# Edits to a nanobody against 4,4'-diaponeurosporenoate glycosyltransferase

Target, a bacterial 4,4'-diaponeurosporenoate glycosyltransferase: MSNSTRFDLSVIIPARNEAALIGRTLDAVLASIADLHTFDPHTNVEVFVIDDASSDQTREIVYRYTEHHGVRLLVCKHSKAASARNIGVRVTSGRVLVFVDADTLMAPHTLRAIKQHCDVQGHQAGITRLVSLEGGLRAWAWWTFWEHVRRLPVPRAKAMPALMFCTRDAFEQFGPFDENVRIGEEWPILARVYHAHPHLFIYDRTIPAQTSSRRMELQPWGYARTLLKYVWAILHVSGRIEYTDRLRHTSHHGKEPT

Starting nanobody (both chains numbered sequentially): QVQLVESGGGLVQPGGSLRLSCAASGFISSYDIFGWFRQDPGKEREFVAALFERFGYTAYADSVKGRFTISRDNAKNTLYLQMNNPKPEDTAVYYCARATLVGRGGAFRLYYYWGQGTQVTVSS

This is the structural model for those sequences.
């Protein structure tokens, strides 16, 4: 028996031990859906939380949204964030994929802007502006630095998305997320889209997303440790990205969509 | 039961101002979304402005942005639309709306409760 519901946008939220913020993250997603439906009431949006073996109250908080707001929850065994995101893609059917971290609050106009980017302007992938949820000077300096890096006109600089989007077609061509990488698993997709079609990649700085630096704030030397991890990932993950420069890749993906 | 009653419509000169009011009664939640829509004769209702009270966020149609302001008086449970610099194109019946986002089977929909409407005429 076929499911007749067709989704336009799939919001995928990987979560592990995010009880502090997951409720606010989901509220922001629902507000963005409501904003979208005010302007375009026929767009079908699905929301899937992929719980990666949380041991705190994360699932209990998400359950409040499954009963009252139609948010869907899938619980998986402990895995890497890349595996949770890939699972999210497999269980959803939207033409546009929106990945948002469980500690990131999207602006209310976010989903409407993403839909316009993909449906009207023809963009295949994009990232949004990141701002600090906590508001401290260190967090401000951190996100300001990475904002400048991400504006550089090079594929390797398209890094650090707490919120990213791509079309399902682009994900099929340039994905999946690399499950063998601990940090930066989503960066190669962004870099590949930018390398192949730089005009179809968008960094929309008019869409702010508030993201938490709590983990960096709570750890000894947290910002420095995280910087070193990201430099390592840029050198080892982004430097090893295989770009498809050859057009003689005769696509043998005659797989019929199901 | 939620009831919405608009008032303050009437005739206004281009470049003037007019303030619409919407008195809400019945059960009201902080998760409710309140808005104004308008309808020309023979056309479908058109979005004008919305207030997402839980988030302190307002949204406006491009055609009214910068000229209209939505607000709410929590003490009086009254929604307002301040219409500054109205144009003849703004002539319509204006409806107050309350909306609830409902998710069912993973699909989300806004369900609206409507007022009866108030006529605004901008002289040409």
């Amino acid at each position: 028996m076929s499911n007749s519901t067709r989704f336009d946008l799939s919001v995928i939220i990987p979560a592990r031990n995010e009880a502090a913020l997951i409720g606010r993250t989901l509220d922001a997603v629902l507000a963005s859906i409501a904003d979208l439906h005010t302007f375009d009431p026929h767009t079908n949006v699905e929301v899937f939380v992929i719980d990666d073996a949380s041991s705190d109250q994360t699932r209990e908080i998400v359950y409040r949204y499954t009963e009252h707001h139609g948010v869907r929850l899938l619980v998986c065994k402990h895995s890497k964030a890349a595996s949770a995101r890939n699972i999210g893609v497999r269980v959803t059917s939207g033409r546009v994929l929106v990945f948002v971290d469980a500690d990131t609050l999207m602006a209310p106009h976010t989903l409407r802007a993403i839909k316009q980017h993909c449906d009207v302007q023809g963009h295949q992938a994009g990232i949004t502006r990141l701002v600090s949820l906590e508001g401290g000077l260190r967090a401000w300096a951190w996100w300001t630095f990475w904002e400048h890096v991400r504006r550089l006109p090079v594929p390797r600089a398209k890094a650090m998305p707490a919120l990213m989007f791509c079309t399902r077609d682009a994900f099929e061509q340039f994905g999946p997320f690399d499950e063998n990488v601990r940090i930066g698993e989503e960066w190669p997709i962004l870099a590949r889209v930018y390398h192949a079609h730089p005009h179809l990649f968008i960094y929309d700085r008019t869409i702010p997303a508030q993201t938490s630096s709590r983990r960096m704030e709570l750890q000894p030397w947290g910002y420095a440790r995280t910087l070193l991890k990201y430099v390592w990932a840029i050198l080892h993950v982004s430097g090893r990205i295989e770009y498809t420069d050859r057009l003689r890749h005769t696509s043998h993906h005659g797989k019929e969509p199901t | 039961q939620v009831q919405l009653v608009e008032s303050g419509g009437g005739l206004v000169q281009p470049g003037g101002s007019l303030r619409l009011s919407c008195a809400a009664s019945g059960f009201i939640s902080s998760y409710d979304i309140f808005g104004w829509f308008r309808q020309d004769p023979g056309k479908e209702r058109e979005f004008v402005a919305a207030l997402f009270e839980r988030f302190g966020y307002t949204a406006y149609a491009d055609s009214v942005k910068g000229r209209f302001t939505i607000s709410r008086d929590n003490a009086k449970n009254t929604l307002y639309l301040q219409m500054n610099n109205p144009k003849p194109e703004d002539t319509a019946v204006y409806y107050c709306a309350r909306a609830t986002l409902v998710g069912r089977g993973g699909a989300f929909r806004l369900y609206y409760y409507w007022g009866q409407g108030t006529q605004v005429t901008v002289s040409s």

All structures and binding effects described here were computed rather than measured.

1. Predicted affinity fell sharply for A50L+G106F+F108Q, and the starting nanobody remained the working design. In CDR3, F108 had rested against target L30, I33, V47, H69, G70 and V71, a largely nonpolar patch. Binder G106 had only grazed the target, and A50 in CDR2 had no stable contact. The mutant could not be placed reliably, so lost aromatic packing could not be separated from added bulk as the cause.

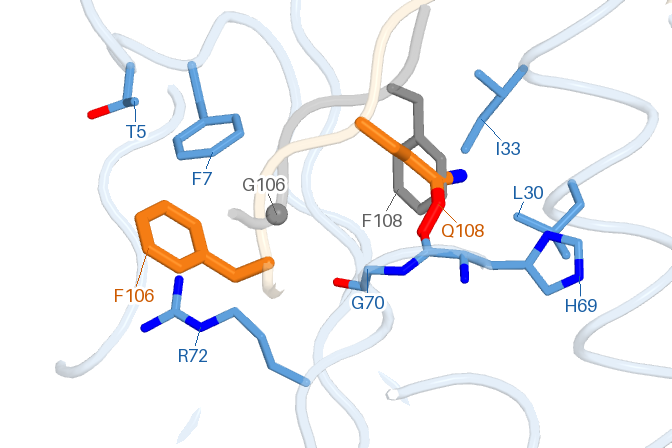
F108Q and G106F near target L30, I33, H69 and G70, with old side chains gray, new ones orange and target residues blue. Throughout, dashed lines are the polar contacts of just the one model drawn; the description keeps to bonds found in a majority of the models.

2. The CDR3 mutant G105L+G106R+L110F came out far behind in the prediction, with no dependable pose. Both glycines had lain close to target F7 and R72, and binder L110 had packed against target H37. Larger side chains may have crowded the loop or restricted backbone shapes that glycine allows.

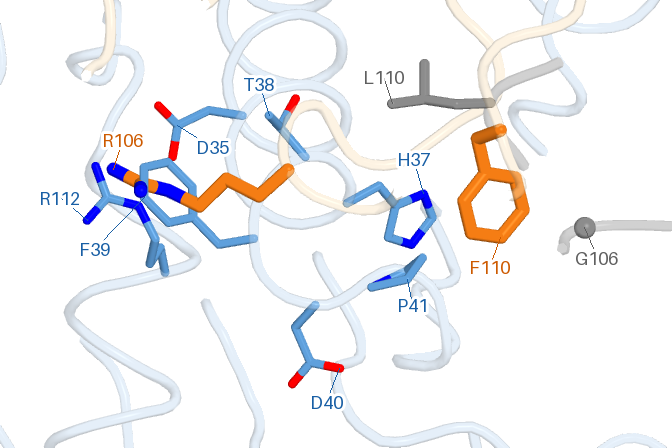
L110F and G106R with target H37, T38 and F39, the mutant laid onto the earlier design's pose.

3. F52W+G106S+Y112T was expected to hurt binding severely. F52 in CDR2 had covered the helical target residues A34 and D35, while binder Y112 had brushed target H37 and T38. Again the placement was uncertain. Every mutant so far had replaced G106, which hinted that this glycine mattered, although it was never changed alone.

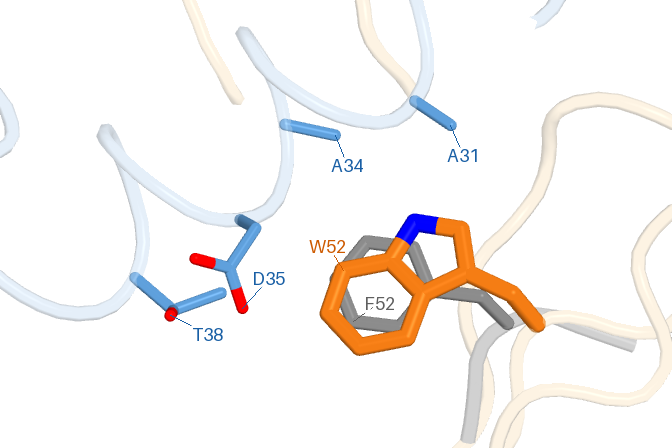
F52W beside target A31, A34, D35 and T38.

4. With F52Y+R54I+L101F, predicted affinity dropped steeply and no credible complex emerged. Isoleucine could not reproduce the salt bridge from R54 in CDR2 to target D27. The other edits enlarged binder F52, on target A34 and D35, and L101 in CDR3, on target L30 and I33. The lost charge pair was one plausible cause.

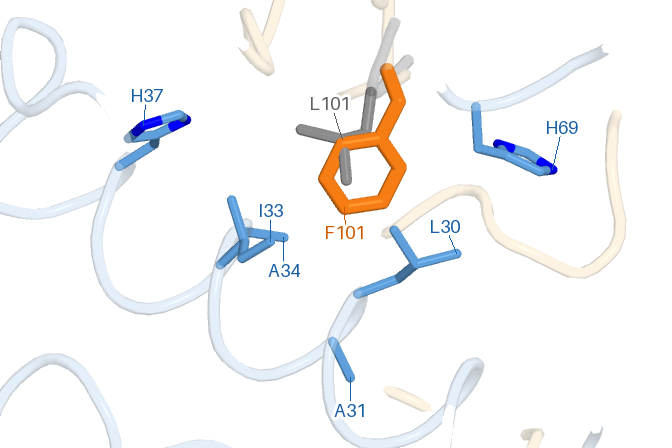
L101F among target L30, A31, I33 and A34.

5. Predicted affinity rose with Y31I+A107R+F108Y, which became the working design. Binder Y108 kept most of the phenylalanine's packing, added target V45 and hydrogen-bonded to the backbone of target H69 and G70, while its own backbone bonded to target H37. Tyrosine suits a nonpolar patch edged by exposed backbone. Binder R107 formed a hydrogen bond to target N44, which alanine had not, and I31 in CDR1 lightly touched target D27 and H69, where tyrosine had made no lasting contact. The gain could not be assigned to one edit.

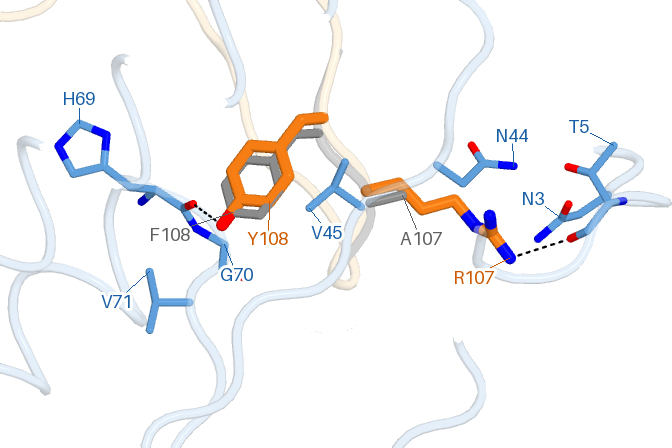
F108Y and A107R with target N44, V45, H69, G70 and V71.

6. I33E+L101P+Y112F fell far behind the working design in the prediction and gave no trustworthy pose. Binder I33 in CDR1 had packed on target A34, and binder L101 on target L30, I33 and A34. A charge and a short, rigid proline were probably poor partners for this nonpolar helix face. Binder Y112 had been only marginally involved.

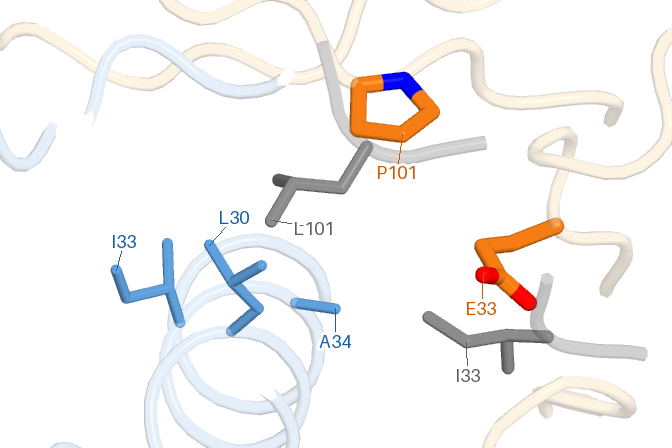
L101P and I33E facing target L30, I33 and A34.

7. The single CDR2 edit F55L caused a large fall in predicted affinity. Phenylalanine had spanned target D27, A28, A31 and P108, whereas leucine packed only on A28. Nearby, binder Y57 lost its hydrogen bond to target R112, and binder R54 and F47 lost packing on target D27 and T38, respectively. A few new contacts elsewhere did not compensate, suggesting that a broad ring here helped seat the loop.

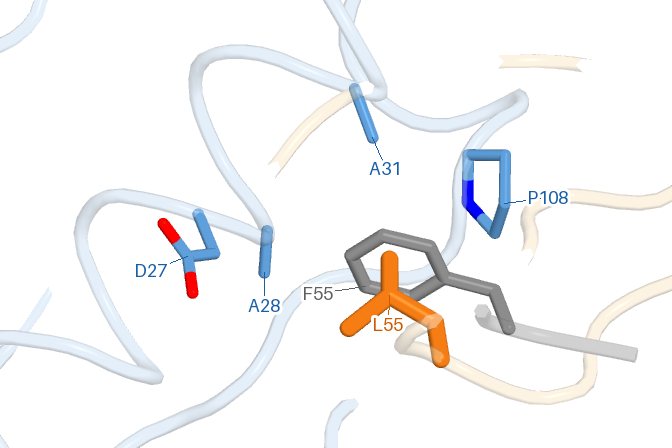
F55L with target D27, A28, A31 and P108.

8. G103Y+Y108I+Y112P was expected to hurt substantially. Binder I108 retained only target I33 from the tyrosine's wide footprint and made none of its hydrogen bonds. Binder Y103 packed on target H69 and G70, which glycine had only skimmed, while P112 made no stable contact. Binder L101 and A59 also lost packing. The changes at binder position 108 may have contributed, but were not isolated.

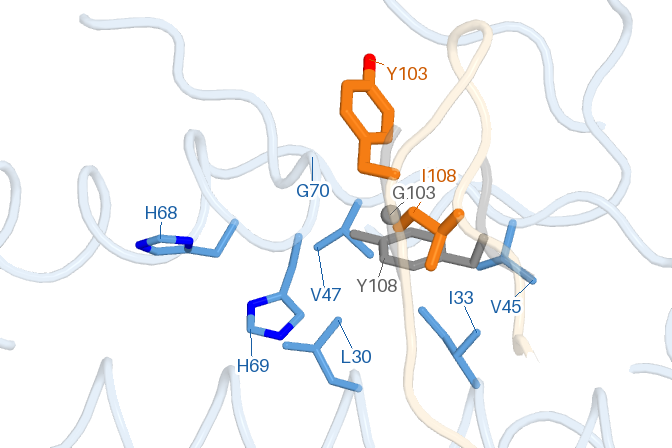
Y108I and G103Y near target L30, I33, V47, H69 and G70.

9. F55L+Y108F came out behind in the prediction. Binder L55 packed only on target A31, and F108 kept most of the nonpolar contacts but lost target V45 and the hydrogen bonds. The deficit was smaller than with F55L alone, so this mutant did not show that the tyrosine hydroxyl was needed. The contacts did not clearly explain the milder result.

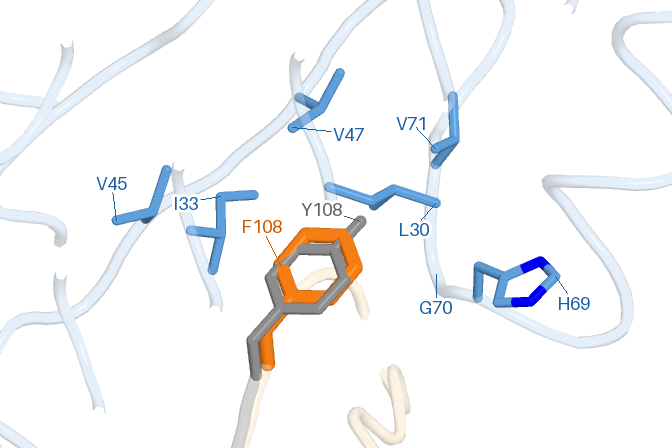
Y108F with target L30, I33, V45, V47, H69, G70 and V71.

10. Predicted affinity fell markedly with the CDR2 pair F52Q+Y57F. Glutamine merely grazed target A31, where F52 had covered target A31, A34 and D35. Without its hydroxyl, binder residue 57 lost the hydrogen bonds to target D35 and R112 and kept only its packing on target P108. Binder F47 and A59 also lost packing on target T38 and F39, respectively, consistent with a loosening of this side of the interface.

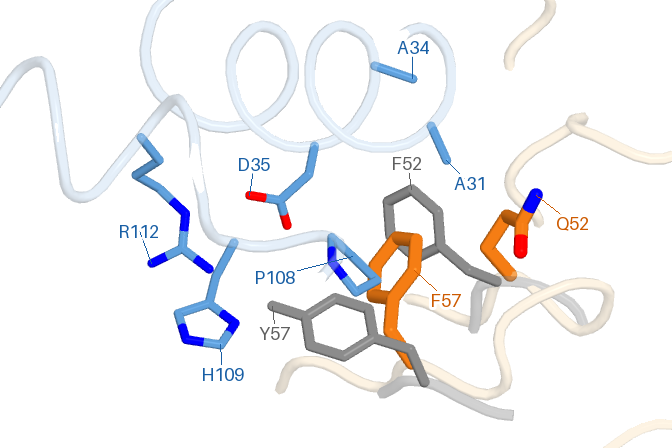
Y57F and F52Q with target A31, A34, D35, P108, H109 and R112.

11. F55W came out ahead in the prediction and was carried forward. Tryptophan packed on target D27, A31 and P108, as phenylalanine had, but no longer on A28. No new partner accounted for the gain. Taken with the leucine result, it suggested that a larger flat surface better covered the space between the target's helix and P108.

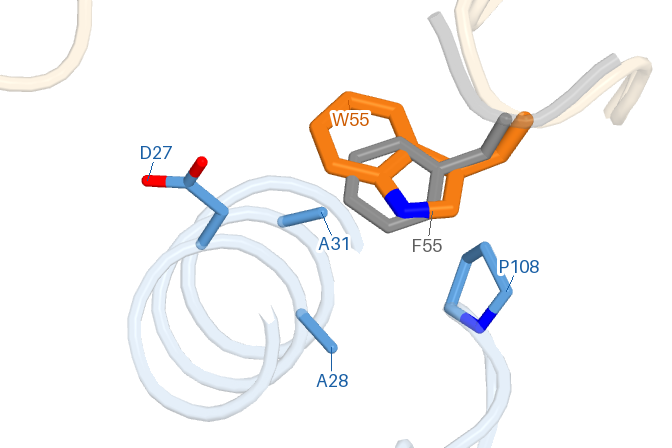
F55W against target D27, A28, A31 and P108.

12. G56D+G103S was expected to help, and both edits entered the working design. Binder position 56 in CDR2 had no stable target contact before or after. Binder G103 had by then formed a backbone-to-backbone hydrogen bond with target G70, whereas serine only brushed target H69 and G70. The contacts did not explain the improvement, though replacing glycines can limit loop flexibility.

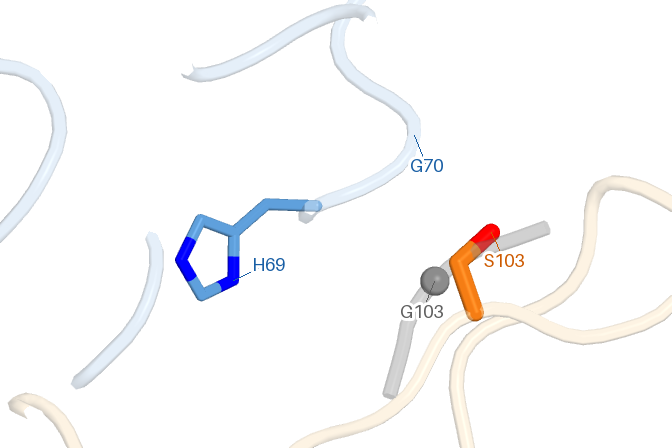
G103S next to target H69 and G70.

13. F52Y+Y108D left predicted affinity about level and was not adopted. Binder Y52 kept the phenylalanine's packing and added a hydrogen bond to the backbone of target D35. Binder D108 gave up the nonpolar patch but packed on target H69 and hydrogen-bonded to it and to the backbone of target G70. The new polar contacts may have offset the lost packing. An aromatic ring at binder position 108 was thus dispensable in this combination.

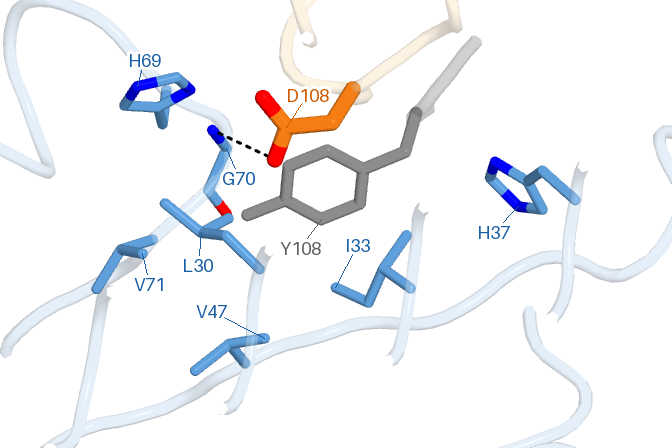
Y108D with target L30, I33, H37, V47, H69 and G70.

14. Predicted affinity fell when L101F was made alone. Phenylalanine packed on the same target residues as leucine, L30, I33 and A34, so the contacts offered no direct explanation. The rigid ring may have fitted this helix face less well. The edit could therefore also have contributed to the loss in mutant 4.

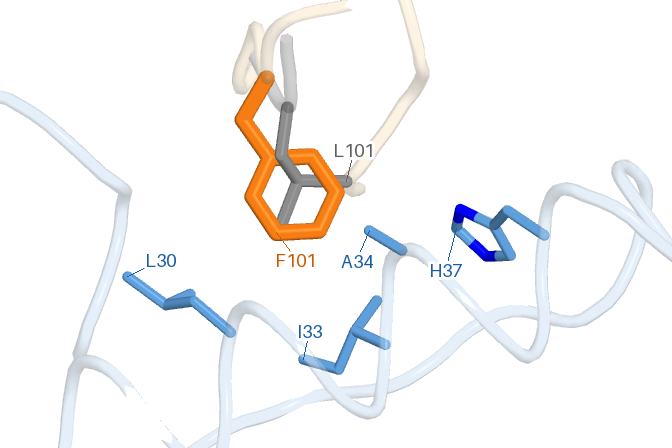
L101F against target L30, I33, A34 and H37.

15. S103H made little difference to predicted affinity, and serine was retained. Histidine packed on target H69 and G70, which serine had touched only lightly. This part of CDR3 apparently had room for a ring, but the extra contact brought no evident benefit.

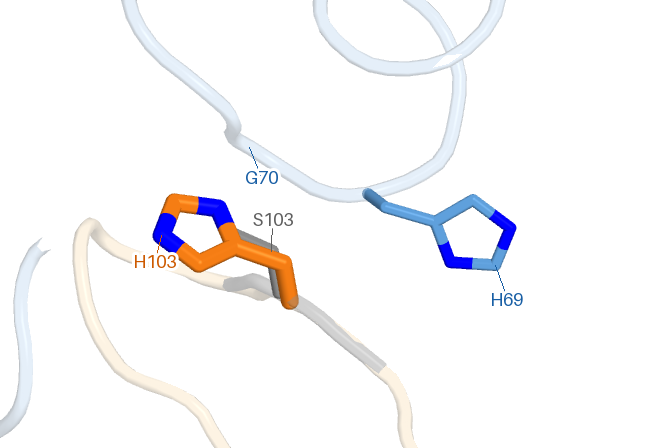
S103H beside target H69 and G70.

16. I31L+Y57L+L110A came out well behind in the prediction, with no reliable placement. Leucine could not supply the hydrogen bonds from binder Y57 to target D35 and R112. Alanine shortened binder L110, which had packed on target A34 and H37, and the remaining edit reshaped binder I31, by then packed on target D27 and L30. Any of these could have contributed.

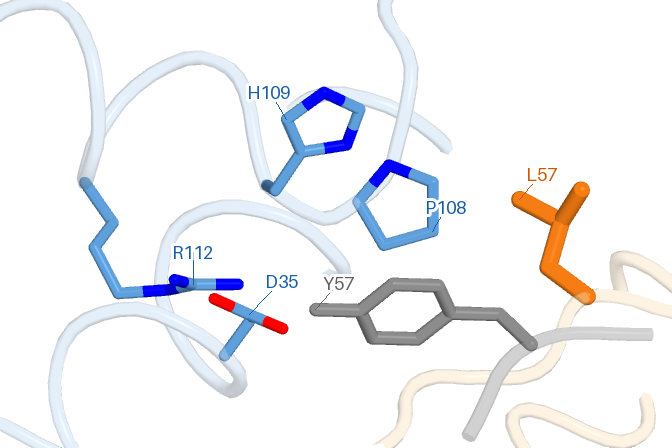
Y57L with target D35, P108, H109 and R112.

17. Y57T+R107V was expected to hurt greatly. Binder T57 kept contact with target P108 but lost the hydrogen bonds to target D35 and R112 and the packing on D35 and H109. Its hydroxyl was presumably too close to the backbone to stand in for tyrosine's. Binder V107 packed on target T5, whereas arginine had packed on target N44, and binder A59 lost target F39.

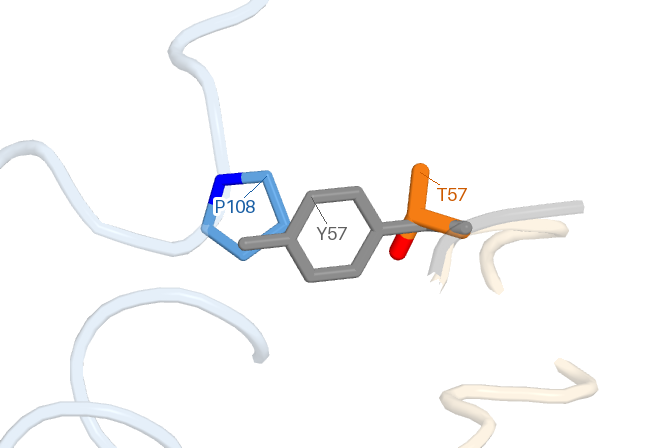
Y57T near target P108, with the old binder laid onto the new pose.

The best design overall was mutant 12, carrying Y31I+F55W+G56D+G103S+A107R+F108Y. It came out far ahead of the starting nanobody in the prediction, with a confidently modelled interface.

Final nanobody: QVQLVESGGGLVQPGGSLRLSCAASGFISSIDIFGWFRQDPGKEREFVAALFERWDYTAYADSVKGRFTISRDNAKNTLYLQMNNPKPEDTAVYYCARATLVSRGGRYRLYYYWGQGTQVTVSS

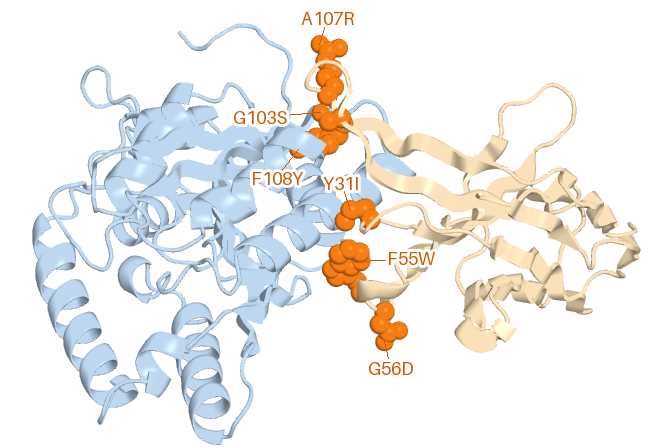
The final complex, with the target pale blue, the binder pale orange and side chains that differ from the start as orange spheres.

The predictions favored a binder that covered the target's helical surface from D27 to F39, with CDR2 extending toward target P108 and CDR3 toward target H69. In CDR2, they favored a large aromatic at 55, with tryptophan ahead of phenylalanine and leucine well behind. Position 52 appeared to accept phenylalanine or tyrosine over target A31, A34 and D35. Arginine at binder 54 paired with target D27, and tyrosine at binder 57 linked target D35 and R112. Every mutant replacing either did much worse, though always alongside other edits.

In CDR3, the predictions favored leucine over phenylalanine at 101, facing target L30, I33 and A34. Tyrosine at binder 108 combined nonpolar packing with hydrogen bonding to the target backbone at H69, although aspartate held level when paired with F52Y. Binder 103 accepted serine or histidine. Binder I31, R107 and L110 added packing, as did the untested F47 and A59 around target F39.

The clearest edits to avoid were F55L and L101F. On the weaker evidence of combined edits, the predictions also disfavored replacing binder G106, removing the R54 charge or the long-reaching Y57 hydroxyl, and placing a charge at binder 33 or proline at 101.